# Fitting a Minibinder to a Nuclear Transport Factor 2 Family Protein

The binder covers a surface made of a helix bearing charged and aromatic side chains, a turn between strands, a nearby loop and the C-terminal tail. The target is a bacterial nuclear transport factor 2 family protein. All structures and binding outcomes here are computed predictions, not assay measurements.

Target sequence: MSQDVAVLDRELNAMIASGQAMEAFEKFYADDCIMQENRKRPREGKSACRQYQIDFFERVAEFHEGTLLGSAVEGDRSFSEWVFDVTFKNGSRMQNHEISARRWADGKVVFEQFFYEPNITPAD

Starting binder, 91 residues: MKTLKEMKKEVLELMKEVKKLAKEREDELLFYVKQNPKKVEAKIMAMTEEQLEKMAKLLKEYIKKAENYDEDPMKVIKIGDEIIILLKSLQ

Folding the sequences together gives this model.
């Protein structure tokens, strides 16, 4: 029985917004998932995607904000708008306003592309 | 056995190579270094032997890992973080 993408995406977003991003990743992403930042080379496979996210979070000194502004679902695709505000251990600050575009198959995210203009204030 | 002057020269040359690689990728490290190029140079000139050895190692690792930047950019970015942290630890 097909699962409702709107229900799944809402749960995924709620977990991310509550600081459970890695748990959400393990629960909702397919073993062969692909994730892409803007137009850069996609990361292929859940193992590579997991490591990228681990490496990213290891850079973070303080997580100020991760706010879902809104979302939409059309068929097997979902879109969500986010504000992320973090300070890295090197002292720089990232304040990204971004769109996440997801494609779902068999109750799992198989592809996700993030769209944003990088907004990083260098450390003093 | 290198002198302190030779070590500073080596680090400055390695930093030029890293700046070239970071420019091609619009890396955060390039952004940091370009904002204050004279300040970065002054910090290198003020480094102790131990700091110069650490900086040279980081810069060499950056250069090596940058060969596969597109496949695993976060590994390169994390080395850049360490370079920035070392530079920030100096007055």
């Amino acid at each position: 029985m097909s699962q409702d993408v709107a229900v799944l995406d809402r749960e995924l977003n709620a977990m991310i917004a509550s600081g459970q991003a890695m748990e959400a990743f393990e629960k909702f992403y397919a073993d062969d998932c692909i994730m892409q930042e803007n137009r850069k080379r996609p990361r292929e496979g859940k193992s590579a995607c997991r490591q990228y996210q681990i490496d990213f979070f290891e850079r973070v000194a303080e997580f100020h904000e991760g706010t879902l502004l809104g979302s939409a679902v059309e068929g097997d695709r979902s879109f969500s708008e986010w504000v992320f505000d973090v300070t890295f251990k090197n002292g720089s600050r990232m304040q990204n306003h971004e769109i996440s575009a997801r494609r779902w198959a068999d109750g799992k995210v198989v592809f996700e592309q993030f769209f944003y203009e990088p907004n990083i204030t260098p450390a003093d | 056995m290198k002198t302190l002057k030779e070590m500073k020269k080596e680090v400055l040359e390695l930093m030029k190579e890293v700046k070239k690689l970071a420019k091609e990728r619009e890396d955060e490290l390039l952004f940091y270094v370009k904002q204050n190029p004279k300040k970065v140079e002054a910090k290198i000139m003020a480094m102790t032997e131990e700091q110069l050895e650490k900086m040279a190692k980081l810069l060499k690792e950056y250069i090596k890992k940058a060969e596969n930047y597109d496949e695993d950019p976060m590994k390169v970015i994390k080395i850049g973080d360490e370079i920035i942290i070392l530079l920030k630890s100096l007055q």

The binder's helix 5 lies against the target's helix and turn, helix 2 meets the turn and tail, and helix 4 reaches the loop. Each step makes swaps in the running best, and only improvements are carried forward.

## Helices 4 and 5 against the charged face

Step 1 combines E71A in helix 4 with K75E in helix 5 and is predicted to diminish binding. Binder Glu71 loses its salt bridge to target Arg41, and binder Lys75 its bridge to target Asp55. New packing between helix 2 and the target's tail apparently fails to compensate.

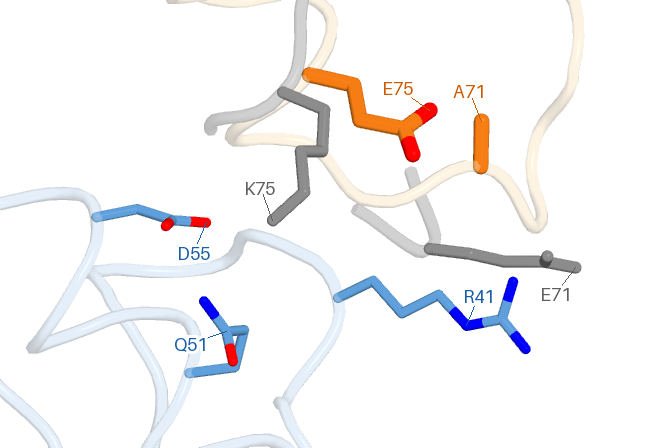
E71A and K75E near target Arg41, Gln51 and Asp55, with old side chains gray, new ones orange and target residues blue. Each close-up shows one of several predicted models, with close polar atoms joined by dashes; the text goes by what most predictions agree on, which may be fewer bonds.

Step 2, K78E with I84L in helix 5, is predicted to bind far worse, and the binder cannot be placed reliably. Binder Lys78 normally bridges target Asp55 and Glu58, so a glutamate there probably meets repulsion. Replacing Ile84, which rests on target Asn90, may also contribute.

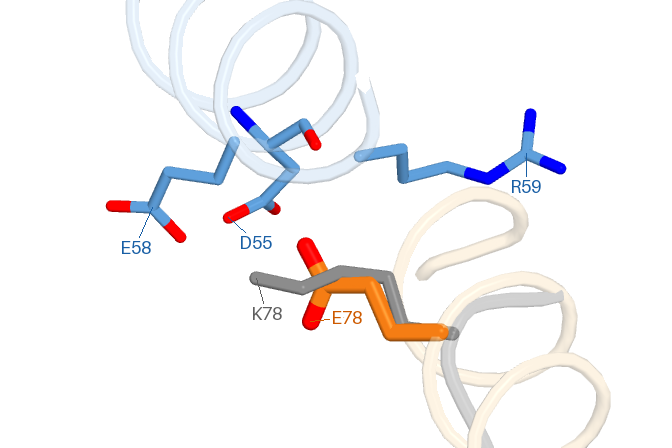
K78E laid onto the earlier pose, beside target Asp55, Glu58 and Arg59.

Step 3 makes I77D and K88F in helix 5, with a strongly negative predicted effect and no dependable binding orientation. Aspartate puts a charge where Ile77 offers target Arg59 a nonpolar surface. Phenylalanine cannot reproduce the hydrogen bond from Lys88 to the backbone of target Asn90.

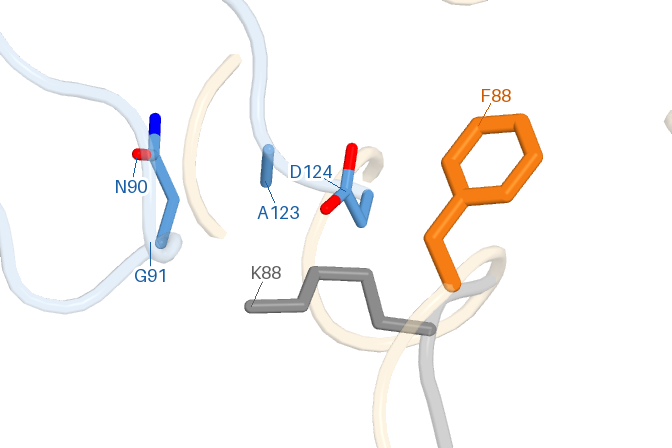
K88F laid onto the earlier pose, near target Asn90, Gly91, Ala123 and Asp124.

## Helix 2 along the tail and turn

Step 4, F31L with K34S in helix 2, is predicted to boost binding. Phe31 lies against target Pro122, whereas Leu31 meets target Ile120; position 34 has no lasting contact either way. The smaller hydrophobic residue may fit the tail better, but neither swap is tested alone. Both enter the running best.

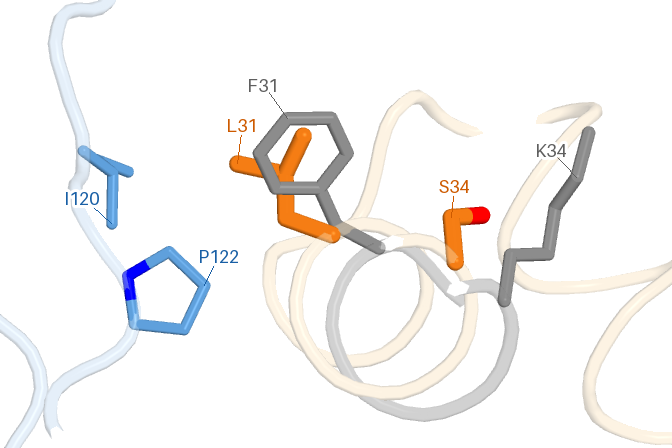
F31L and K34S with target Ile120 and Pro122.

Step 5 pairs Y32R in helix 2 with K78A and is far inferior by the score. Arg32 rests on target Pro122, which tyrosine only grazes, but Ala78 cannot bridge target Asp55 and Glu58. Binder Glu28 also loses its hold on target Arg59, Ser92 and Ile120.

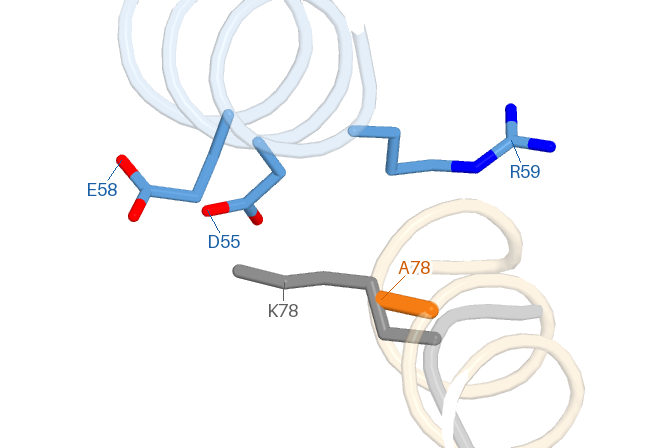
K78A beside target Asp55, Glu58 and Arg59.

Step 6, E28I in helix 2 with N36Y in the following loop, is predicted to bind much worse. Ile28 still touches target Ile120 but gives up glutamate's salt bridge to target Arg59 and hydrogen bonds to target Asn90 and Ser92. Packing seems a poor substitute for this polar network. Tyr36 adds only a glancing contact with the tail.

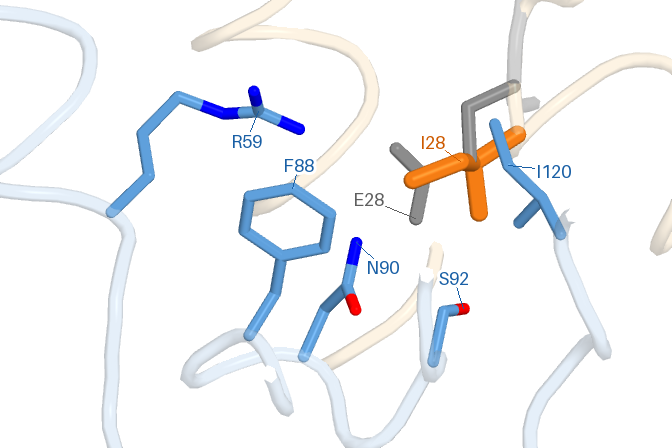
E28I among target Arg59, Phe88, Asn90, Ser92 and Ile120.

## The nonpolar face of helix 5

Step 7 introduces M74N and I85N, and the predicted effect is strongly negative, leaving the binder's placement uncertain. Met74 normally nestles against target Tyr52, Asp55 and Phe56, and Ile85 against target Asn90. Short, polar asparagine probably cannot supply that packing.

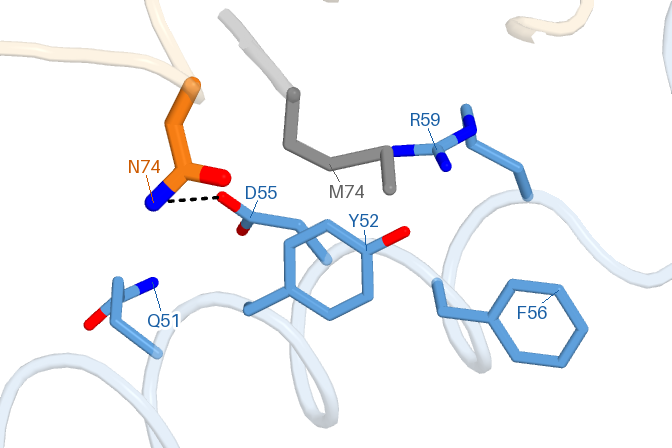
M74N near target Tyr52, Asp55 and Phe56.

Step 8, K39E in helix 3 with I77V, is predicted to diminish binding. Position 39 loses a faint contact with target Asp124, while Val77 still leans on target Arg59. Binder Leu31 and Gln35 lose packing against the tail, perhaps because the new glutamate repels its acidic end.

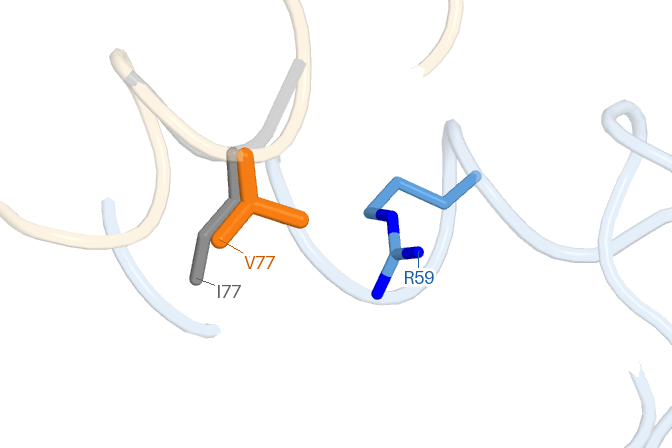
I77V beside target Arg59.

Step 9 combines N36D with I77F and is inferior by the score. Loop position 36 still has no stable contact. Phe77 only brushes target Lys40 and Arg59, the binder shifts, and its Glu28 loses bonds to target Arg59 and Ser92. The ring may be too bulky for isoleucine's place.

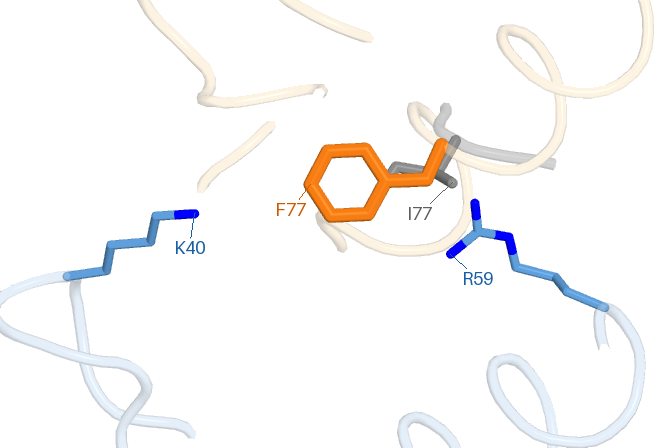
I77F with target Lys40 and Arg59.

Step 10, E28N with I77S, is predicted to bind far worse, and no trustworthy arrangement emerges. Both original residues hold target Arg59, one by charge and one by packing. Neutral asparagine and small serine plausibly weaken both supports at once.

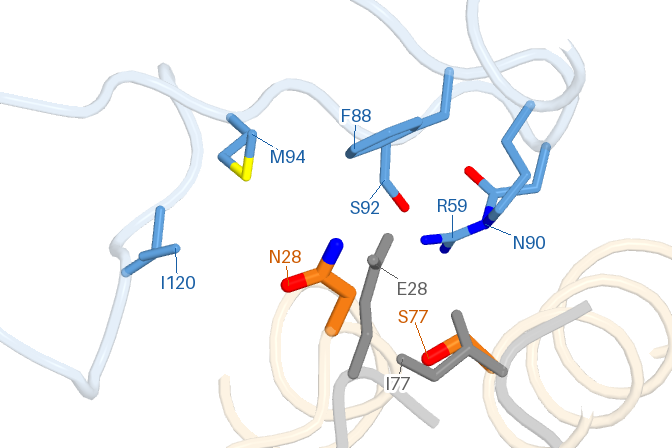
E28N and I77S near target Arg59, Asn90, Ser92 and Ile120.

## The rim and its surroundings

Step 11 places D70L and E71Y in helix 4, with a strongly negative predicted effect. Packing against target Arg41 passes from position 70 to position 71. Removing two acidic side chains beside this positive residue may cost more than the tyrosine returns.

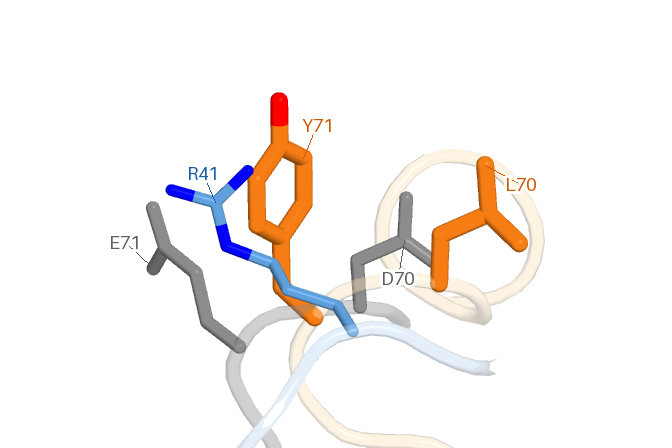
D70L and E71Y beside target Arg41.

Step 12, L30E in helix 2 with A46S in helix 3, is predicted to bind better. Neither position keeps a regular contact with the target before or after, so the contacts do not explain the gain. Both swaps join F31L and K34S in the running best.

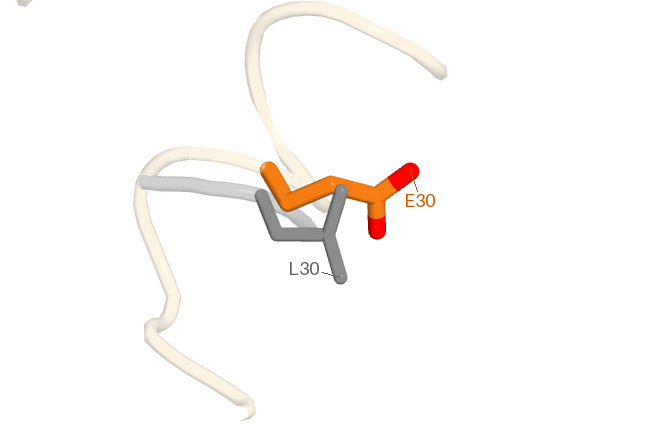
L30E, with no target residue close enough to draw.

## Where helices 2 and 5 meet the target

Step 13 joins Q35I in helix 2 to I77L and is predicted to diminish binding sharply. Ile35 retains packing on target Pro122 but loses glutamine's hydrogen bond to the backbone of target Ala123. Leu77 scarcely reaches target Arg59, suggesting that shape matters even between isomers.

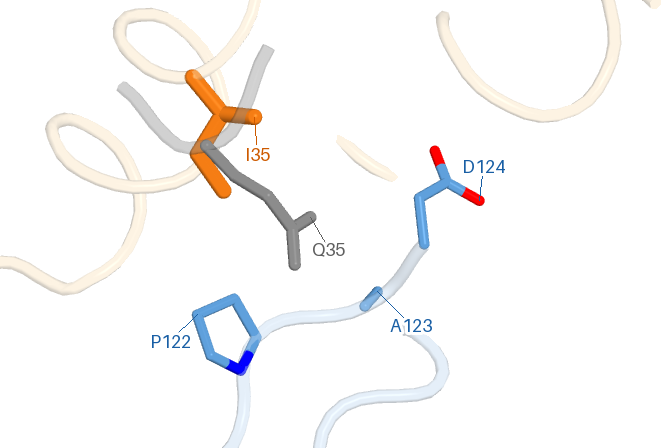
Q35I with target Pro122, Ala123 and Asp124.

Step 14, I85L with K88R in helix 5, is far inferior by the score. Both positions keep their contacts with target Asn90, though packing at position 88 moves from target Ala123 to Gly91. The cost may be indirect, since binder Glu28 loses its hydrogen bonds to target Asn90 and Ser92.

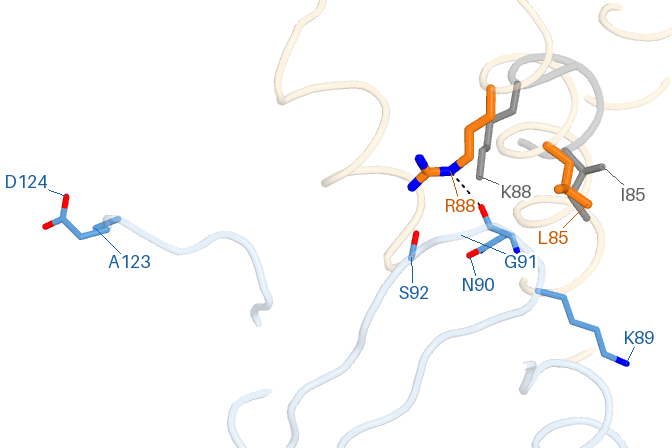
I85L and K88R near target Asn90, Gly91, Ser92 and Ala123.

Step 15 makes I77M and K78L and is predicted to bind much worse. Met77 still meets target Arg59, and Leu78 lies against target Asp55, Glu58 and Arg59, but lysine's salt bridges vanish. Together with steps 2 and 5, this suggests that position 78 needs its positive charge.

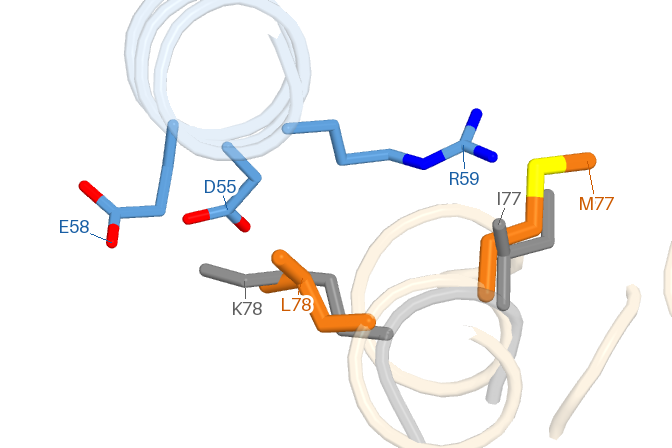
I77M and K78L beside target Asp55, Glu58 and Arg59.

Step 16, D81Q with K88R in helix 5, has a strongly negative predicted effect and yields no reliable complex. Asp81 normally bridges target Arg59 and hydrogen-bonds to target Asn90, and glutamine lacks the charge for that bridge. K88R, also present in step 14, may share responsibility.

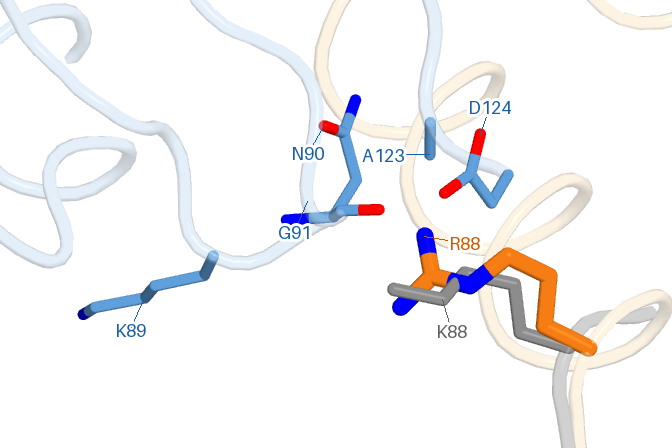
K88R laid onto the earlier pose, near target Asn90, Gly91 and Ala123.

Step 17 combines L31E in helix 2 with E71Y in helix 4 and is predicted to diminish binding greatly, leaving the orientation unresolved. Glutamate brings a charge where Leu31 touches nonpolar target Ile120 and Pro122. Tyrosine cannot keep the salt bridge from Glu71 to target Arg41. Either change could account for the loss.

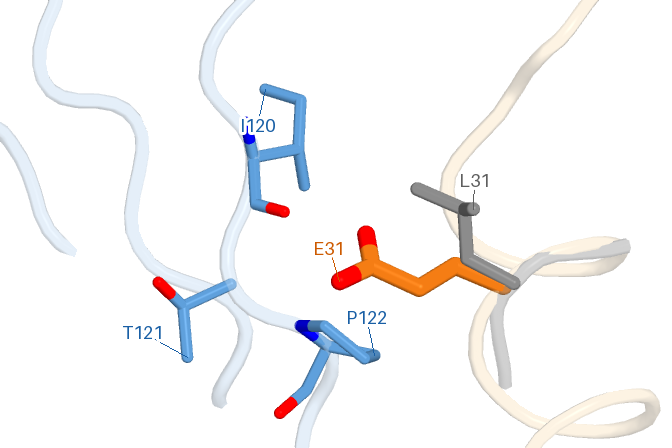
L31E laid onto the earlier pose, beside target Ile120, Thr121 and Pro122.

## The whole interface

The overall best design comes from step 12 and carries L30E, F31L, K34S and A46S. It is predicted to bind far better than the start, and its interface is modelled with confidence.

Final sequence: MKTLKEMKKEVLELMKEVKKLAKEREDELELYVSQNPKKVEAKIMSMTEEQLEKMAKLLKEYIKKAENYDEDPMKVIKIGDEIIILLKSLQ

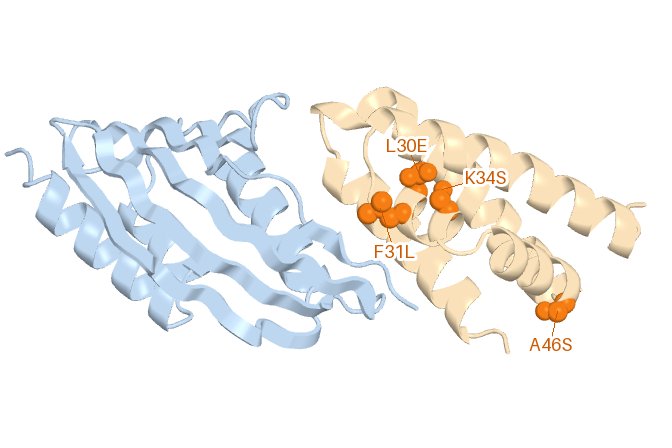
The final complex, with the target pale blue, the binder pale orange and side chains that differ from the start as orange spheres.

Because the swaps come in pairs, each position's role is an inference. The predictions favor acidic binder residues at 28 and 81, which both engage target Arg59 and Asn90, and at 71, facing target Arg41. They favor lysines at 75 and 78 against the acidic patch of target Asp55 and Glu58. Binder Gln35 and Lys88 add hydrogen bonds to the target's backbone.

For packing, the predictions favor binder Met74 against target Tyr52 and Phe56, Ile77 on target Arg59, and Ile84 and Ile85 on target Asn90, with binder Leu31 and Tyr32 along the tail. They disfavor removing or reversing paired charges and making these packing positions polar. Even conservative swaps in helix 5 warrant caution, as every design that replaces Ile77 is predicted to bind worse. The favored designs leave that helix and Glu28 intact, changing only the hydrophobic residue at 31 and positions outside the contact surface.